# Side-chain changes in a minibinder against a Bacillota HTH-like domain

The starting design is an 83-residue minibinder that lays its first helix, its third strand and nearby loops against a largely helical site on an HTH-like domain-containing protein from Bacillota.

The target sequence, possibly one domain of that protein: MRSSYYDSKNKQESNRARENKELTEKIKEIHLKSSKRYGAPKIHEALKKASYVVSEKRVQRLMKKAGIRSIITKK

The starting binder: PPLYDHLIIRVRRRGGRYLVTIRPADEHLNAPSPERAIYDVIDAILDLRAFGEFSGPNATVESPDADDPDVRTIMREVRRFLQ

Backbone model:
């Protein structure tokens, strides 16, 4: 049985969902400014330079969910 | 298939804040209260499940600060959610 401790009043849009929306918007902006060339590692570095605290793995997840891919396929 | 089926969730208390790491997802959470920490961890786990990266209830919840009653509460409630 799930505890009602968490069901009291926190059923609004979560902080994480809000953060994901904000990060996704910034990721799109950085991607477009790079002429769609940046992949997750470079977008992650740009986010860090703009003082966002986010892991590269979270950036990868958000890019995949948003359908954002680099036009450059390199090895 | 999911990328992993086991999480390592580490809870630490620092200066009135609660720091939580979730591996291998590389999630880093920083909460101002035990209740916020619990919500933030659960939200992260649900997000990882929804994205298809994590598929199980399997997790290790650990802390170097397990003697702190608030840390114990966080650990208990996160374990309960994962059952």
């Amino acid at each position: 049985m799930r505890s009602s401790y968490y069901d009291s009043k926190n059923k609004q849009e979560s902080n994480r969902a809000r953060e994901n929306k904000e990060l996704t918007e910034k990721i799109k902006e950085i991607h477009l400014k790079s002429s769609k060339r940046y992949g997750a590692p470079k977008i992650h570095e740009a986010l860090k330079k703009a003082s966002y605290v986010v892991s590269e793995k979270r950036v990868q997840r958000l890019m995949k969910k948003a359908g954002i891919r680099s036009i450059i396929t390199k090895k | 298939p999911p990328l992993y089926d086991h999480l390592i969730i580490r809870v630490r208390r620092r200066g009135g804040r609660y720091l939580v790491t979730i591996r291998p997802a590389d999630e880093h959470l920083n909460a101002p209260s035990p209740e916020r920490a619990i919500y933030d961890v659960i939200d992260a786990i649900l997000d990882l499940r929804a994205f298809g990266e994590f598929s199980g209830p399997n997790a290790t919840v650990e802390s170097p600060d397990a003697d702190d009653p608030d840390v114990r509460t966080i650990m208990r409630e996160v374990r309960r959610f994962l059952q």

At one end of the interface, binder Glu35, Tyr39 and Ile42 rest on target Tyr5 and Tyr6. The middle is charged: binder Glu27, Asp47 and Glu53 form salt bridges with one or both of target Arg16 and Arg61. Binder Phe51 covers target Arg61 and Lys65, while the backbone of binder residues 24 to 26 hydrogen-bonds to target Lys57, Arg61 and Ser55.

All structures, and every gain or loss in binding, are computed predictions that no measurement has confirmed. Each design is made from, and compared with, the best so far, called the template. Changed residues always belong to the binder.

1. Glutamate 27 goes to alanine and tyrosine 39 to arginine. Glu27 pairs with target Arg16 and Arg61, and Tyr39 lies against target Tyr6. Predicted affinity decreases, and the binder cannot be placed with confidence. Removing an acid and adding a base probably suits this positively charged site poorly.

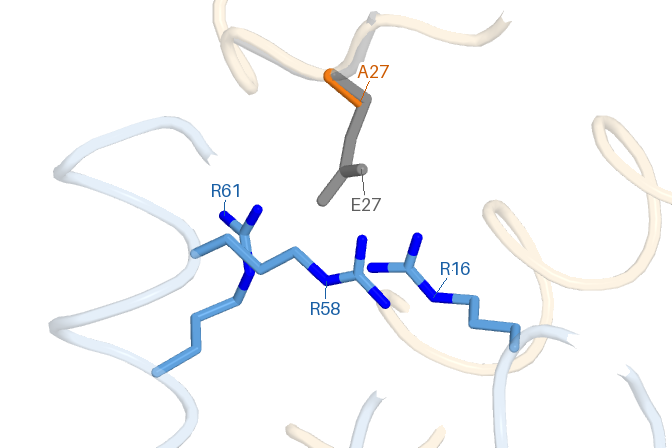
Glutamate 27 to alanine, laid onto the template's pose near target Arg16, Arg58 and Arg61, with the old side chain gray, the new one orange and target residues blue. Each close-up shows one of several predicted models, with close polar atoms joined by dashes; some don't hold up in repeat predictions, and the text doesn't count them.

2. Phenylalanine 51, which covers target Arg61 and Lys65, changes to methionine, and valine 78, with no stable target contact, to isoleucine. The design ranks lower and has no reliable pose. Flexible methionine may cover those side chains less well, or the larger residue at 78 may disturb the binder's own packing.

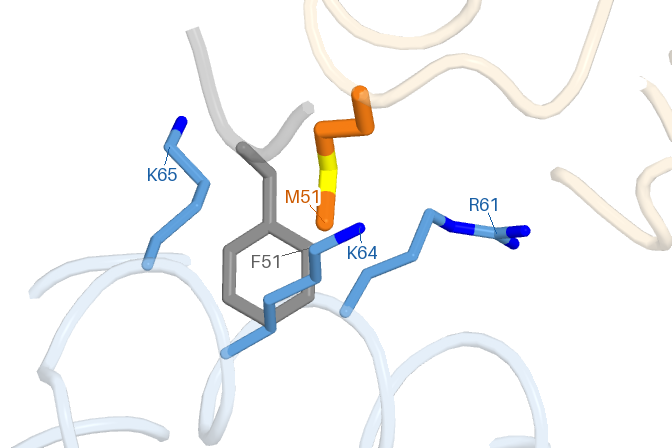
Phenylalanine 51 to methionine, beside target Arg61, Lys64 and Lys65.

3. Two changes face target Tyr5: glutamate 35 to arginine and isoleucine 38 to tyrosine. Glu35 rests on that tyrosine, while Ile38 only grazes it. Predicted affinity falls. The placement is uncertain, so crowding by the new ring is only a guess.

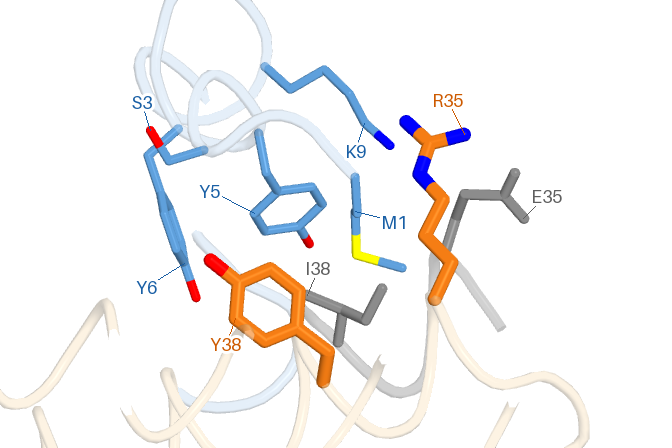
Isoleucine 38 to tyrosine and glutamate 35 to arginine, near target Tyr5, Tyr6 and Lys9.

4. This design takes aspartate 47 to phenylalanine and glutamate 53 to tyrosine. Asp47 pairs with target Arg16 and hydrogen-bonds to target Asn20; Glu53 pairs with target Arg61. It is predicted to bind far worse, and no convincing complex forms. Aromatic rings can stack on arginine, but here they apparently cannot replace two salt bridges.

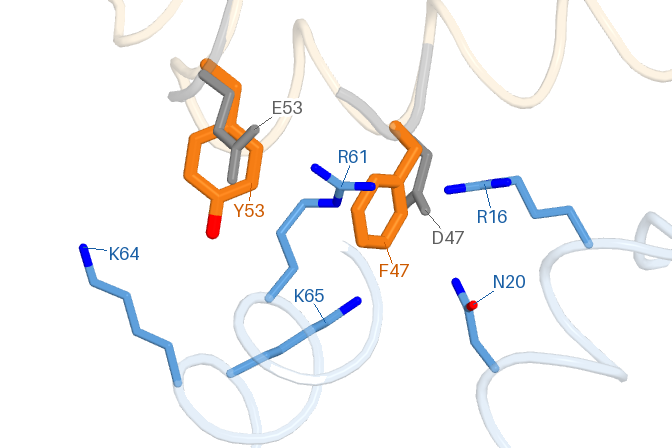
Aspartate 47 to phenylalanine and glutamate 53 to tyrosine, laid onto the template's pose near target Arg16, Asn20 and Arg61.

5. Aspartate 26 changes to arginine and glutamate 35 to leucine. Asp26 sits against target Ser55 and Lys57, and Glu35 against target Tyr5. The pair ranks lower, with no dependable docking. Repulsion between binder Arg26 and target Lys57 is plausible, though the leucine may also contribute.

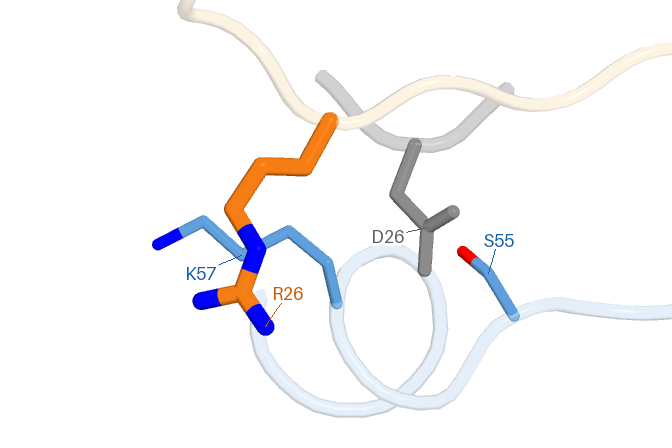
Aspartate 26 to arginine, beside target Ser55 and Lys57.

6. Here glutamate 35 goes to arginine, aspartate 47 to glutamate and valine 78 to isoleucine. Glu35 touches target Tyr5, Asp47 holds target Arg16 and Asn20, and Val78 has no regular partner on the target. Predicted affinity decreases. Without a trustworthy pose, the contacts cannot explain the loss or assign it to one change.

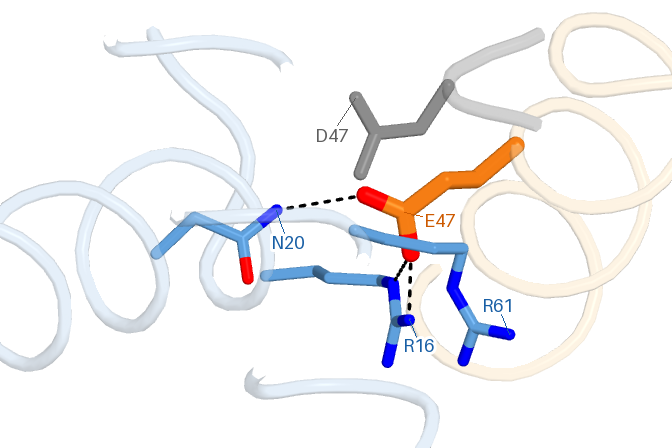
Aspartate 47 to glutamate, with target Arg16, Asn20 and Arg61.

7. The changes are aspartate 40 to glutamate, aspartate 47 to asparagine and arginine 80 to threonine. Asp40 brushes target Asn15, Asp47 pairs with target Arg16, and Arg80 makes no lasting contact. The design ranks far lower and finds no clear placement. Asparagine keeps aspartate's size without its charge, so a lost salt bridge is a likely cause, though it is not tested alone.

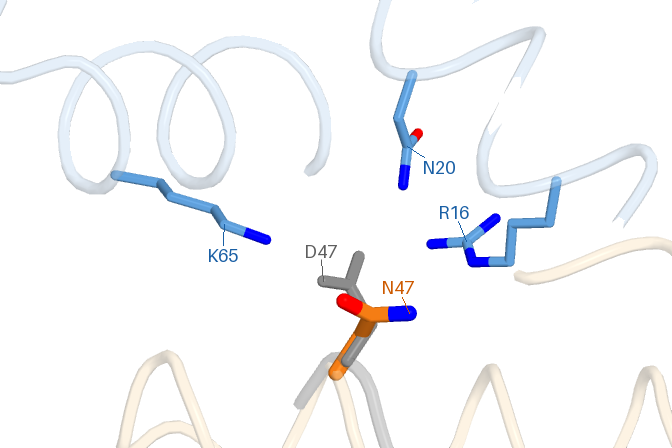
Aspartate 47 to asparagine, with target Arg16, Asn20 and Lys65.

8. Proline 1 changes to methionine, arginine 36 to glutamate and phenylalanine 51 to leucine. Pro1 has no stable contact, Arg36 grazes target Asn15, and Phe51 covers target Arg61 and Lys65. Predicted affinity rises, and this becomes the template. Leu51 keeps both contacts and adds target Lys64, while Met1 and Glu36 only skim the target. Binder Asp40 gains a hydrogen bond to the backbone of target Arg16 and Asp43 a salt bridge to its side chain, although Asp47 loses target Asn20. Leucine's fit and a more negative helix may both help.

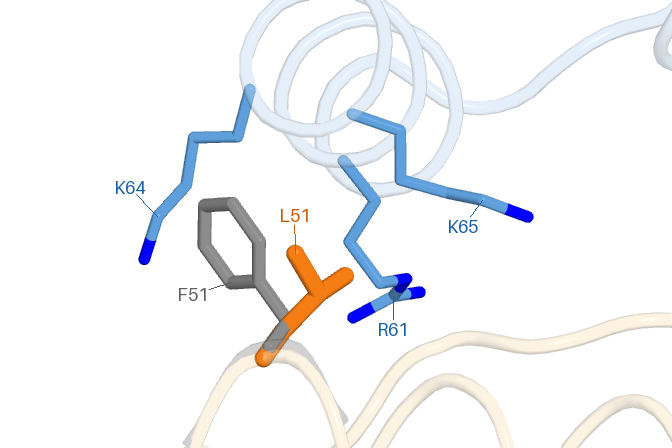
Phenylalanine 51 to leucine, with the old binder laid onto the new pose beside target Arg61, Lys64 and Lys65.

9. Alanine 25 goes to serine and glutamate 53 to tryptophan. Both engage target Arg61, Ala25 through its backbone and Glu53 through a salt bridge. Predicted affinity falls sharply, leaving the pose unresolved. Serine could make the same backbone bond, so suspicion falls mainly on trading the acid for a bulky ring.

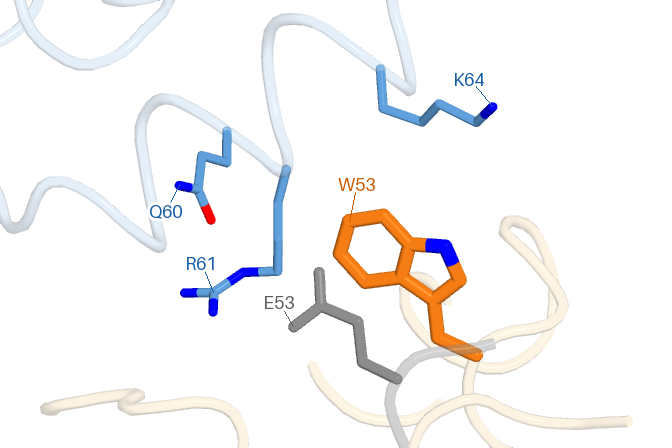
Glutamate 53 to tryptophan, near target Gln60, Arg61 and Lys64.

10. This design changes tyrosine 4 to glutamine, tyrosine 39 to tryptophan and aspartate 40 to glutamine. Tyr4 brushes target Lys57 and Arg61, Tyr39 rests on target Tyr6, and Asp40 bonds to the backbone of target Arg16. It is predicted to bind worse. Trp39 spans target Tyr5 and Tyr6, and binder Glu36 and Ile38 gain contacts. However, Gln40 loses the backbone bond, Gln4 makes no consistent contact, and binder Asp26 loses its hydrogen bond to target Ser55 and its contact with Lys57. These losses seem to outweigh the extra packing.

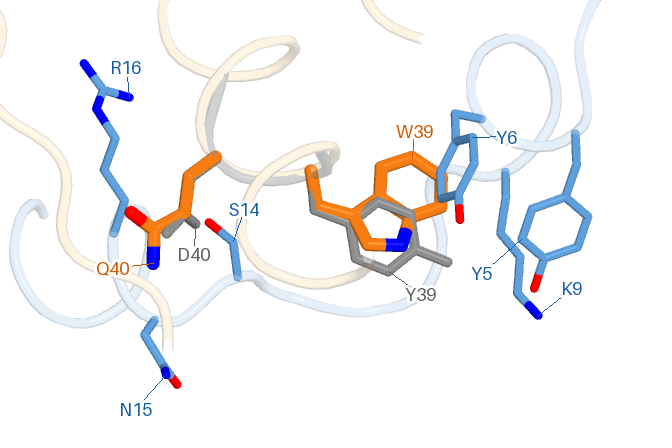
Tyrosine 39 to tryptophan and aspartate 40 to glutamine, with the old binder laid onto the new pose near target Tyr5, Tyr6 and Arg16.

11. Methionine 1, lightly touching target Gln60, changes to tyrosine, and alanine 44, against target Arg16, to tryptophan. The result ranks lower. Trp44 still meets Arg16, but Tyr1 finds no stable partner and binder Pro24 loses its backbone bond to target Lys57. The large ring at 44 may nudge the binder out of position.

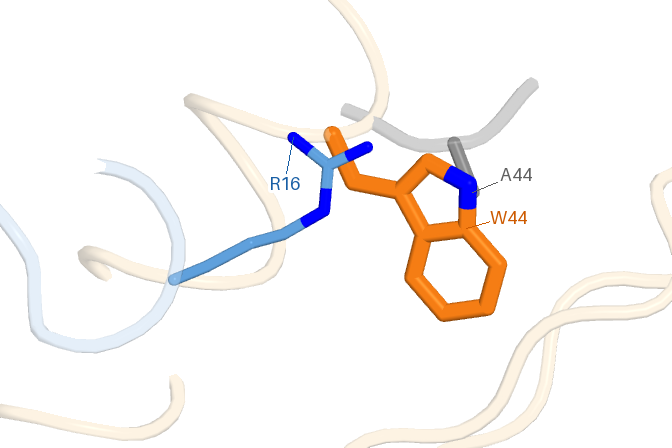
Alanine 44 to tryptophan, beside target Arg16.

12. Aspartate 43 goes to serine, leucine 51 to methionine and valine 61 to isoleucine. Asp43 pairs with target Arg16, Leu51 covers target Arg61, Lys64 and Lys65, and binder Val61 makes no regular contact. Predicted affinity decreases, and the docking is uncertain. Losing the salt bridge may matter, as may methionine at 51, which design 2 also carries.

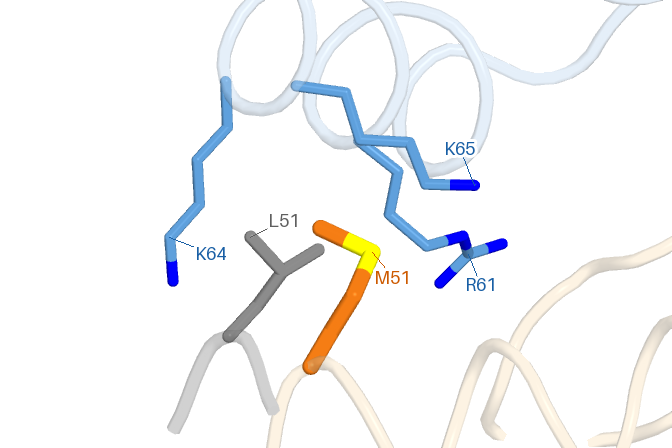
Leucine 51 to methionine, with target Arg61, Lys64 and Lys65.

13. Glutamate 36, at the edge of target Asn15, returns to arginine, and aspartate 43, paired with target Arg16, changes to serine. The design is predicted to bind far worse, with no reliable pose. The helix loses two acids and gains a base, which probably weakens its attraction to the region around Arg16.

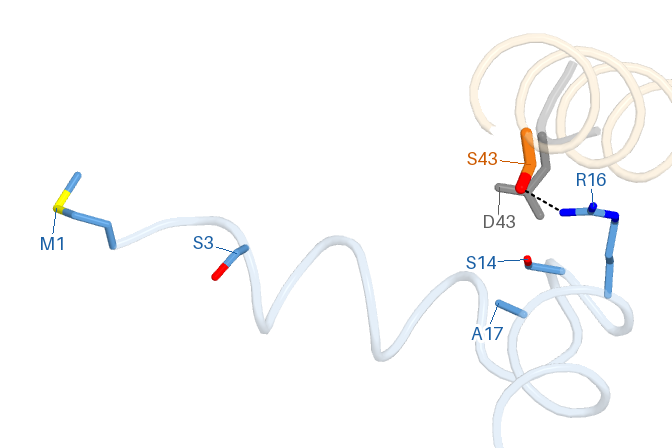
Aspartate 43 to serine, near target Ser14, Arg16 and Ala17.

14. Tyrosine 39 changes to leucine and aspartate 47 to glutamate. Tyr39 lies on target Tyr6, and in this template Asp47 pairs with target Arg16 and Lys65. Predicted affinity increases, and both changes carry forward. Leu39 settles against target Ser14, while Glu47 keeps both salt bridges and recovers the hydrogen bond to target Asn20. Its extra methylene may supply the reach, but Glu47 also appears in the lower-ranked design 6, so any benefit may depend on the accompanying residues.

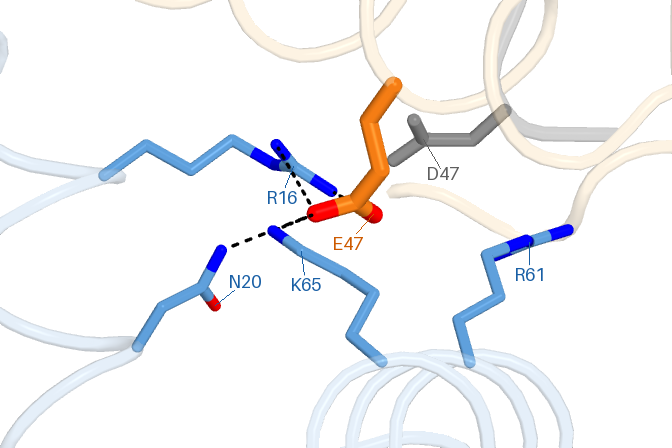
Aspartate 47 to glutamate, among target Arg16, Asn20, Arg61 and Lys65.

15. Glutamate 35, now only grazing target Tyr5, goes to arginine, and glutamate 53, paired with target Arg61, to aspartate. The design ranks higher and becomes the template. Arg35 lies against Tyr5 and hydrogen-bonds to target Gln12. Asp53 switches to target Lys64, while binder Glu47 adds a salt bridge to target Arg61 and Glu27 packs against it. The acids seem to cover the basic patch more fully. Since Arg35 also occurs in designs 3 and 6, it cannot be assumed to help on its own.

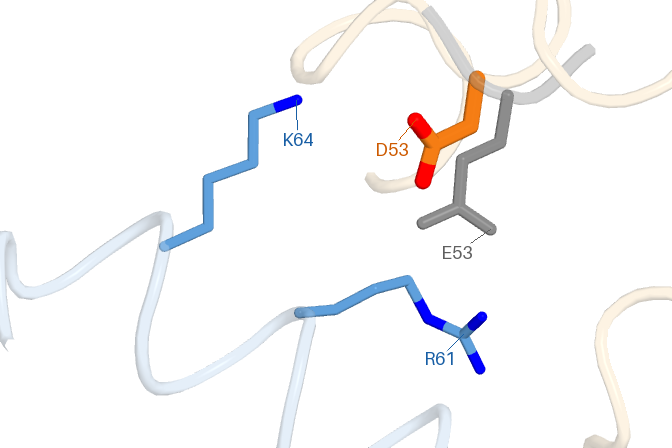
Glutamate 53 to aspartate, with target Arg61 and Lys64.

16. Leucine 3 changes to isoleucine, asparagine 30 to serine and serine 55 to proline. None of these binder residues consistently touches the target. Predicted affinity is essentially unchanged, and the template stays. The replacements make no stable contacts either, which probably explains the indifference.

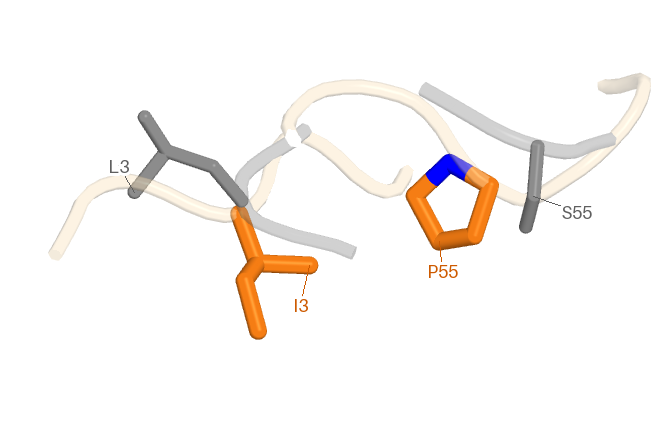
Leucine 3 to isoleucine and serine 55 to proline, with no target residue close enough to draw.

17. Leucine 51 goes to glutamate and glutamate 77 to valine. Leu51 covers target Arg61, Lys64 and Lys65, its backbone bonded to Lys64, while Glu77 touches target Tyr5. Predicted affinity falls steeply, and no clear pose emerges. Position 51 may need to cover the hydrocarbon stems of those basic residues more than to pair with their charges, although the change at 77 could share the blame.

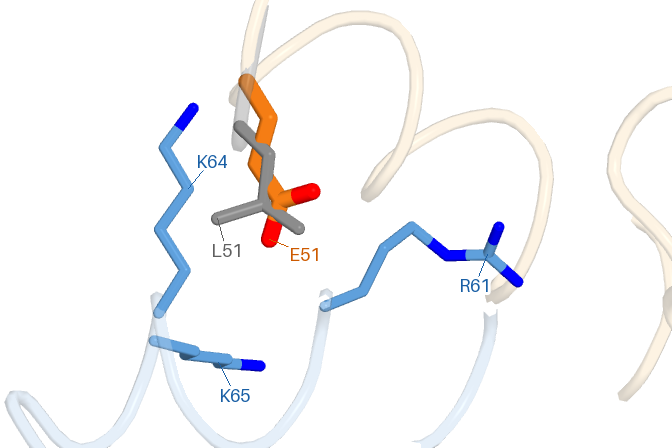
Leucine 51 to glutamate, beside target Arg61, Lys64 and Lys65.

Design 15 is the best overall, predicted to bind far better than the start and modelled with a confident interface. It differs from the start in carrying Met1, Arg35, Glu36, Leu39, Glu47, Leu51 and Asp53.

Its sequence: MPLYDHLIIRVRRRGGRYLVTIRPADEHLNAPSPREAILDVIDAILELRALGDFSGPNATVESPDADDPDVRTIMREVRRFLQ

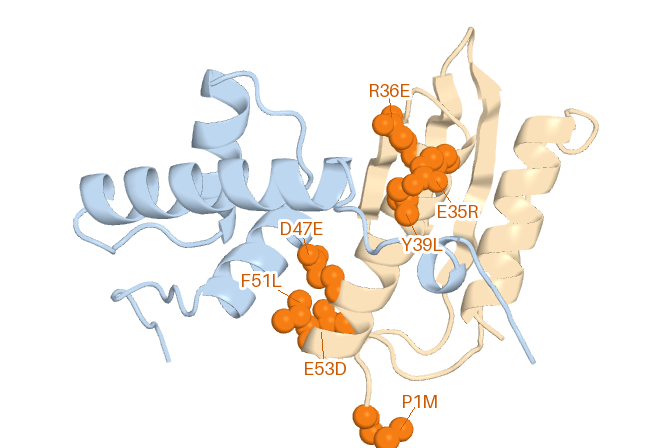
The final complex, with the target pale blue, the binder pale orange and side chains that differ from the start as orange spheres.

The predictions favor an acidic binder face matched to the target's arginines and lysines. Binder Glu27, Asp40, Asp43 and Glu47 surround target Arg16, with Glu27 and Glu47 also reaching target Arg61. Length appears to matter along with charge: the best combination has glutamate at 47, extending to target Asn20 and Lys65, and aspartate at 53, paired with target Lys64.

Around those acids, the favored binder has nonpolar leucines at 39 and 51, a small alanine at 44 and glutamate at 36. Binder Arg35, Ile38, Ile42, Leu46 and Glu77 cover the two target tyrosines, and residues 24 to 26 keep their backbone hydrogen bonds. The predictions argue against neutralizing the central acids, putting large rings at 44, 47 or 53, placing arginine at 26 or 36, and using methionine or glutamate at 51. Because every design combines changes, this overall pattern is firmer than the preference at any single position.